Biochemist: The target is the Toprim domain of recombination protein RecR from Chlamydia abortus: SILCIVATPKDIFSLERSQIFQGHYYVLGALLSPITGRHIDAERMHLLKQRIEFLKPKEIILALDATLEGDATALFLKQELSHSSASVSRLALGLP

The starting minibinder is: MPRMTKSQVRRKIKELIEAHGGDPLFAVPRDLEKDIVRAKIFRQDKDGNVELLEMFDVKLIPQ

Folding the sequences together gives this model.
Amino acid sequence: SILCIVATPKDIFSLERSQIFQGHYYVLGALLSPITGRHIDAERMHLLKQRIEFLKPKEIILALDATLEGDATALFLKQELSHSSASVSRLALGLP
Amino acid sequence: MPRMTKSQVRRKIKELIEAHGGDPLFAVPRDLEKDIVRAKIFRQDKDGNVELLEMFDVKLIPQ
Repeated sequence: SILCIVATPKDIFSLERSQIFQGHYYVLGALLSPITGRHIDAERMHLLKQRIEFLKPKEIILALDATLEGDATALFLKQELSHSSASVSRLALGLP
Repeated sequence: MPRMTKSQVRRKIKELIEAHGGDPLFAVPRDLEKDIVRAKIFRQDKDGNVELLEMFDVKLIPQ
């Protein structure tokens, strides 16, 4: 089972069209922004971790755009989820 | 498998979304084979979770 973490609901549309992936989705909403200082708060991280415990995926895919915000968010989440039994990997959206 | 035009698919998607209470539902078409589309309707909750509510396969036909 796979859990795909995306920034917005629109990213789900892109992933479904690509036919690469079958699994569950989670929408972060806001990303980390090194420019504006936006953070992912502890409550959001708690909710994400609760969903992971409920689904118990074998693989977590960070399907985030290859932007400054996407890269920063992916790095942060990889660290935050490093103790999970699921493998954590990155799918950089929007690359040629 | 039902046979539908693109217009009929859009209408069915709208009707299913309304039947589930409207926003924030999404339908995401996906081609399985030539002229066969899988439509999925999702609901996103306030906590970021996404649930699959409906899925149907259709054979697209010309209008």

Structural biologist: All structures and outcomes here are computed predictions, untested by experiment.

Biochemist: Would you expect the binder mutations Asp31→Glu and Gln44→Leu to loosen its hold?

Structural biologist: No, the predicted hold tightens, making this variant the current lead. Position 31 gives up a backbone hydrogen bond to target Gln19. Leu44 rests against target Val27 as the glutamine does, and a nonpolar side chain plausibly suits that valine better, though neither mutation is assessed alone.

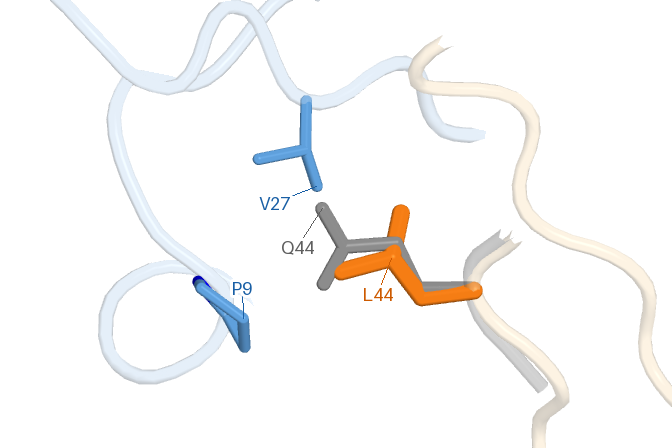
Gln44→Leu beside target Pro9 and Val27, with the old side chain gray, the new one orange and target residues blue. Dashes in these pictures mark polar contacts in a single prediction; the text follows the consensus of the predictions, so the two can differ.

Biochemist: What do Arg10→Lys, Lys46→Glu and Gln63→Asp do to binding?

Structural biologist: Predicted binding is about the same, so the lead stays. Binder positions 10 and 63 make no lasting target contact. The backbone of loop residue 46 gains a hydrogen bond to target Arg44, and binder Arg30 gains one to target Gln19, without evident benefit.

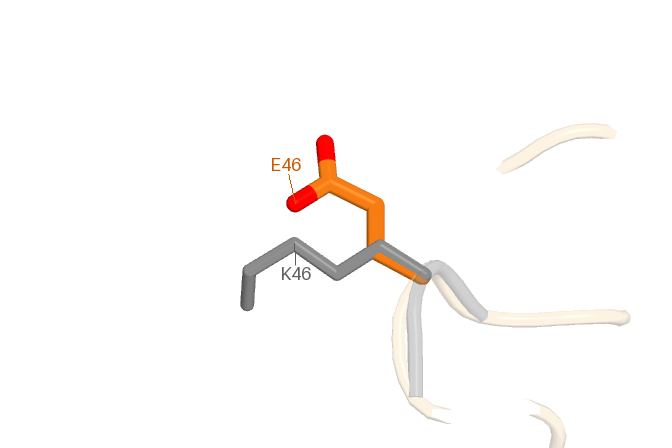
Lys46→Glu, with no target residue near enough to draw.

Biochemist: Give me a call on Gly48→Trp: keep, cut, or indifferent?

Structural biologist: Cut; predicted binding is far worse. Gly48, in the binder's third strand, hydrogen-bonds backbone to backbone with target Val27. With tryptophan, the binder cannot be placed reliably. I infer that such a close approach leaves no room for a bulky ring.

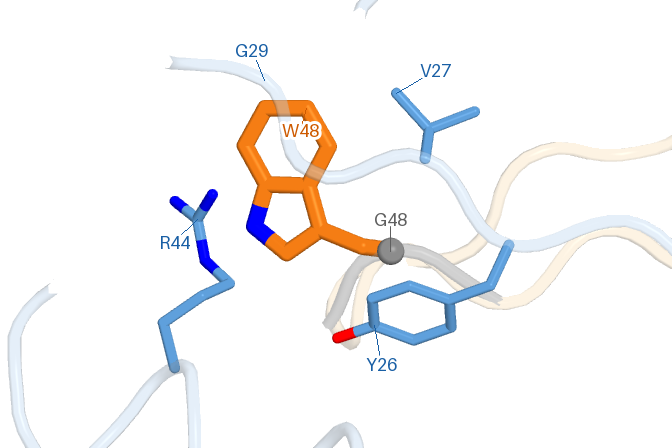
Gly48→Trp with target Tyr26, Val27, Gly29 and Arg44.

Biochemist: Would Val28→Ile, Arg30→Lys and Asn49→Asp loosen the hold?

Structural biologist: Yes, it is predicted to loosen. Ile28 adds target Ile12 to its contacts with Phe13 and Glu16. Lys30 hydrogen-bonds to the target backbone at Gln19 as well as Glu16, and Asp49 adds a salt bridge to target Arg51. However, binder Phe26 and Phe42 both lose target Ile12. That lost hydrophobic packing may outweigh the gains, but no single mutation can be blamed.

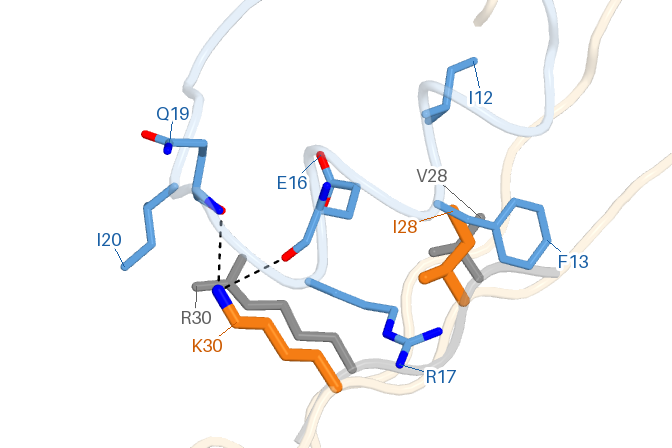
Arg30→Lys and Val28→Ile with target Ile12, Phe13, Glu16, Arg17, Gln19 and Ile20.

Biochemist: What consequence do Arg43→Gln and Asp47→Asn have?

Structural biologist: Essentially none for predicted binding, so neither is kept. Binder position 43 has no stable target partner either way. Asn47 preserves the aspartate's backbone hydrogen bonds to target Tyr26 and Arg44 and its contact with target Leu47, suggesting that the negative charge is dispensable.

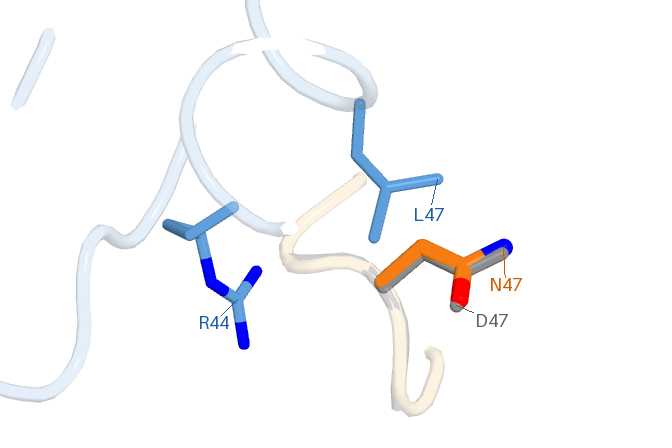
Asp47→Asn with target Arg44 and Leu47.

Biochemist: Keep, cut, or indifferent on Pro29→Ile?

Structural biologist: Indifferent; modelled binding is flat, and the lead stands. This first-strand proline only grazes target Phe13, whereas isoleucine makes a backbone hydrogen bond to target Arg17. The extra bond brings no apparent advantage.

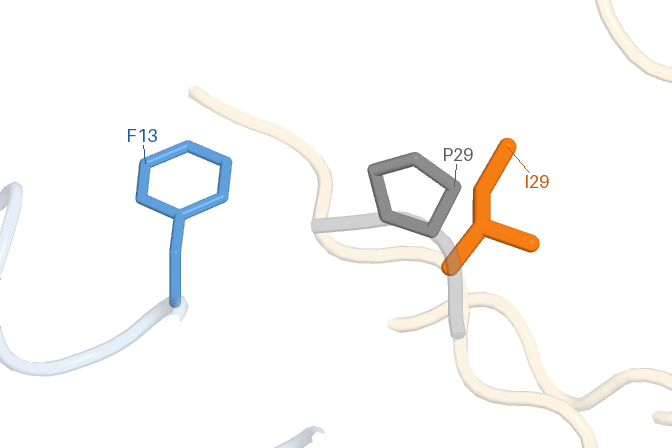
Pro29→Ile beside target Phe13.

Biochemist: Do you expect Glu51→Arg to weaken the grip?

Structural biologist: Yes, the computed grip weakens. The binder's third-strand glutamate lies just within reach of the target's Arg51. Swapping it for arginine brings positive charges together, so repulsion is the likely cause.

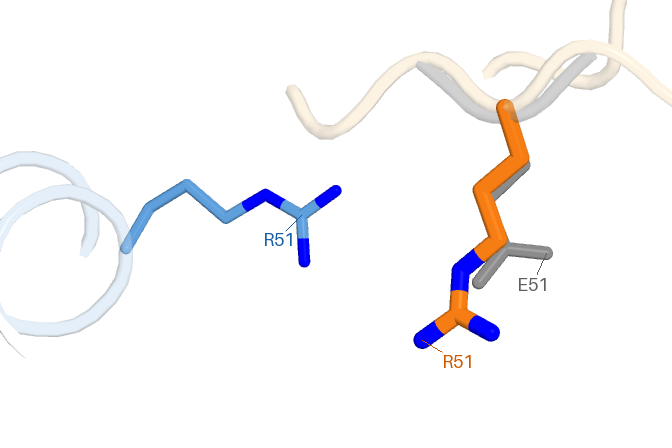
Binder Glu51→Arg beside target Arg51.

Biochemist: How does Val28→Pro affect binding?

Structural biologist: It becomes slightly weaker in the prediction. Valine lies against target Phe13 and Glu16, while proline retains only Phe13. Binder Leu25 and Ala27 pick up contacts, but Phe26 loses target Ile12. Proline lacks a backbone NH and may distort this first strand.

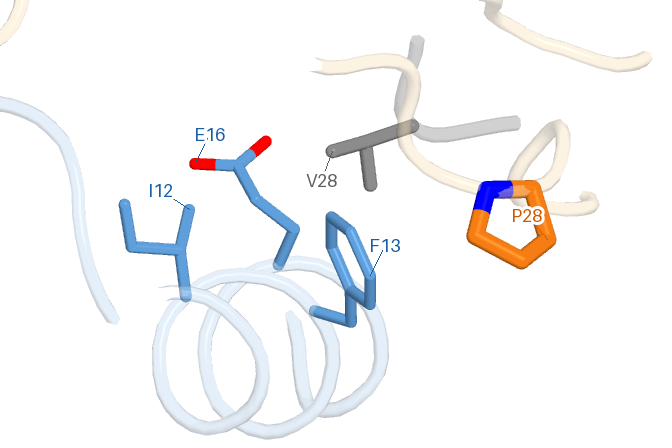
Val28→Pro with target Ile12, Phe13 and Glu16.

Biochemist: What is your call on Met4→Leu with Lys14→Ala?

Structural biologist: Indifferent; expected binding hardly moves, and neither carries forward. These binder positions, in a loop and the helix respectively, have no persistent target contact before or after.

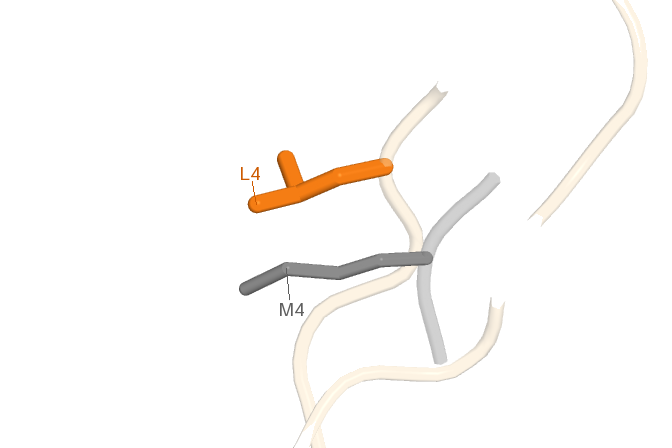
Met4→Leu, with no target residue within drawing range.

Biochemist: Would Arg3→Lys, Glu31→Pro and Leu44→Val loosen the hold?

Structural biologist: No, the predicted hold is about unchanged, so the lead stays. Binder position 3 remains off the interface, Pro31 restores a backbone hydrogen bond to target Gln19, and Val44 touches target Pro9 as well as Val27. Binder Asn49 loses target Arg51, so gains and losses may cancel.

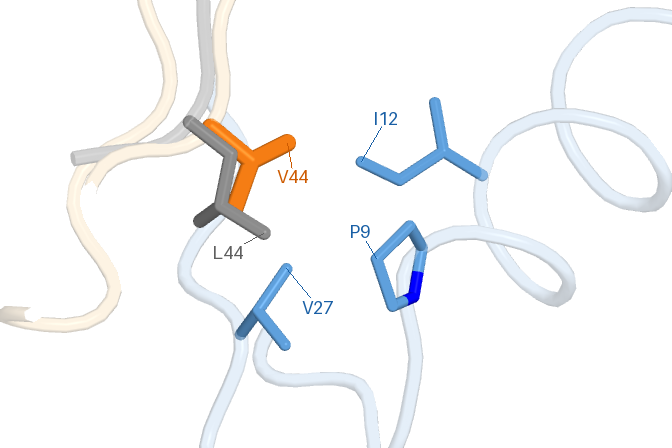
Leu44→Val with target Pro9, Ile12 and Val27.

Biochemist: What follows from Glu18→Lys, Leu25→Val and Lys46→Glu?

Structural biologist: Predicted binding strengthens, and this variant becomes the current lead. The contacts don't explain it. Binder positions 18 and 25 have no steady target partner, position 46 only brushes target Arg44 with either charge, and binder Phe26 loses target Ile12.

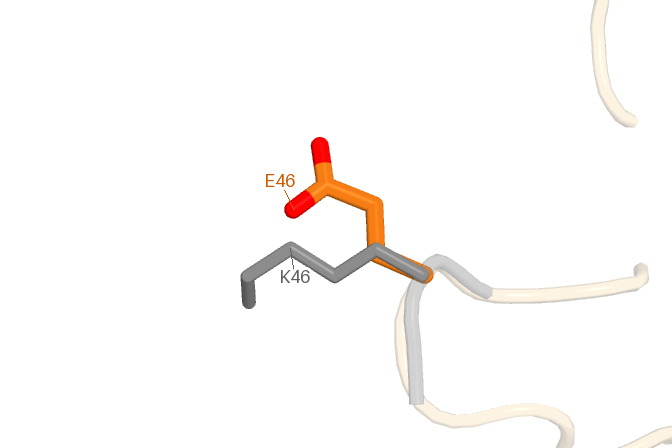
Lys46→Glu, with no target residue close enough to show.

Biochemist: Keep, cut, or indifferent on Glu31→Asn with Phe42→Tyr?

Structural biologist: Cut; modelled binding worsens slightly. Asn31 gains a backbone hydrogen bond to target Gln19. In the second strand, Tyr42 keeps target Tyr25 but loses Ile12, which binder Phe26 regains. Binder Arg30 and Lys40 each lose an interaction with target Glu16. The added hydroxyl may suit this hydrophobic patch poorly, though the mutations' effects cannot be separated.

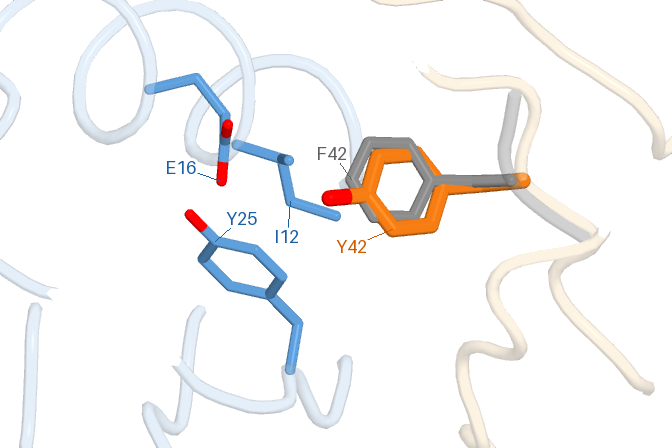
Phe42→Tyr with target Ile12, Glu16 and Tyr25.

Biochemist: Should Pro24→Gly and Gln63→Asp loosen the hold?

Structural biologist: No, it is predicted to tighten slightly, and both join the current lead. Neither binder loop position engages the target consistently, before or after, so contacts offer no explanation.

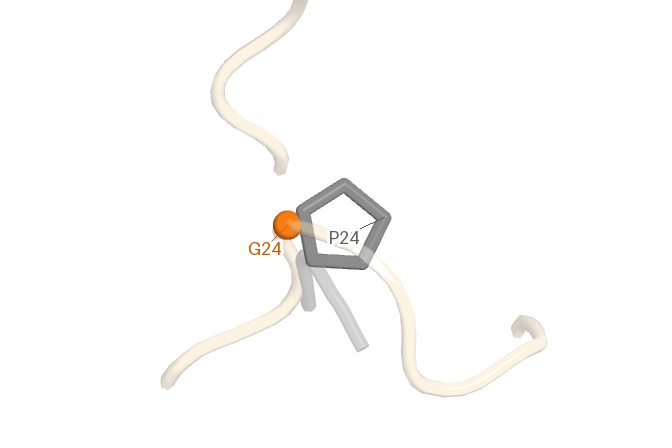
Pro24→Gly, with no target residue near enough to appear.

Biochemist: What does Arg10→Lys alone do to binding?

Structural biologist: Predicted binding becomes stronger, so it is kept. Neither side chain at this helix position holds a target contact, leaving the cause unclear. The earlier variant combining it with Lys46→Glu and Gln63→Asp is neutral, so its effect may depend on the surrounding sequence.

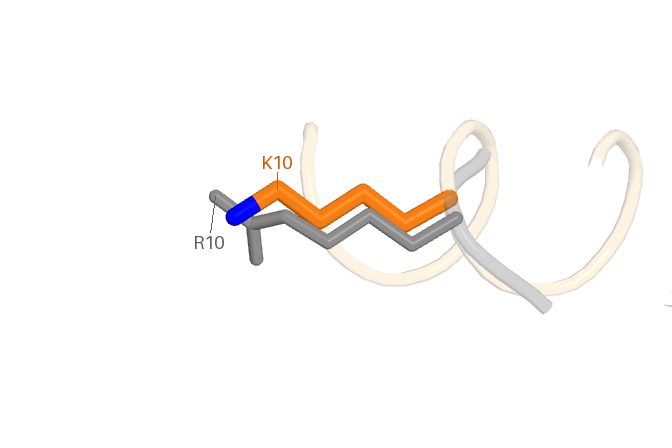
Arg10→Lys, with no target residue close enough to draw.

Biochemist: Which design is best overall?

Structural biologist: That last variant, whose predicted binding is far better than the start's, with a confidently modelled interface. It carries Arg10→Lys, Glu18→Lys, Pro24→Gly, Leu25→Val, Asp31→Glu, Gln44→Leu, Lys46→Glu and Gln63→Asp.

Its sequence is: MPRMTKSQVKRKIKELIKAHGGDGVFAVPRELEKDIVRAKIFRLDEDGNVELLEMFDVKLIPD

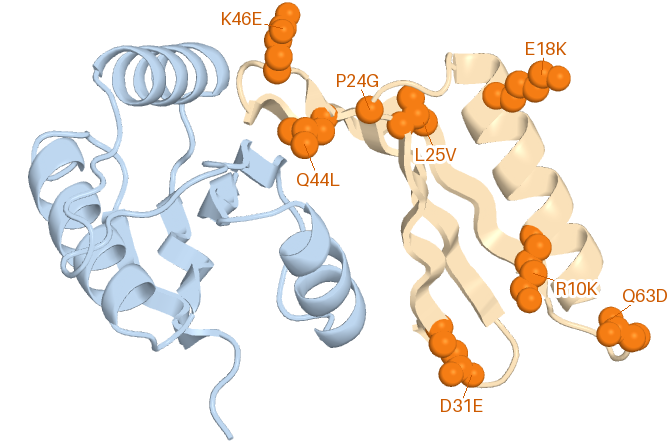
The final complex, with the target pale blue, the binder pale orange and side chains that differ from the start as orange spheres.

Biochemist: So what does this target want from a binder?

Structural biologist: The predictions favor a hydrophobic face on the binder's strands. Phe26 and Val28 together cover target Ile12 and Phe13, Phe42 and Val50 meet target Ile12 and Tyr25, and Leu44 sits against target Pro9 and Val27. They also favor close backbone contact, with Gly48 pairing with target Val27, and aspartate or asparagine at 47 bonding to target Tyr26 and Arg44.

Complementary charges complete the site. Binder Lys40 forms a salt bridge with target Glu16 and binder Glu51 with target Arg51, while binder Arg30 and Asn49 lean on target Gln19 and Arg51 respectively.

In the binder, the predictions argue most strongly against bulk at 48, then against positive charge at 51, and mildly against proline at 28. More tentatively, they disfavor changes that pull Phe42 off target Ile12, even when new hydrogen bonds form elsewhere.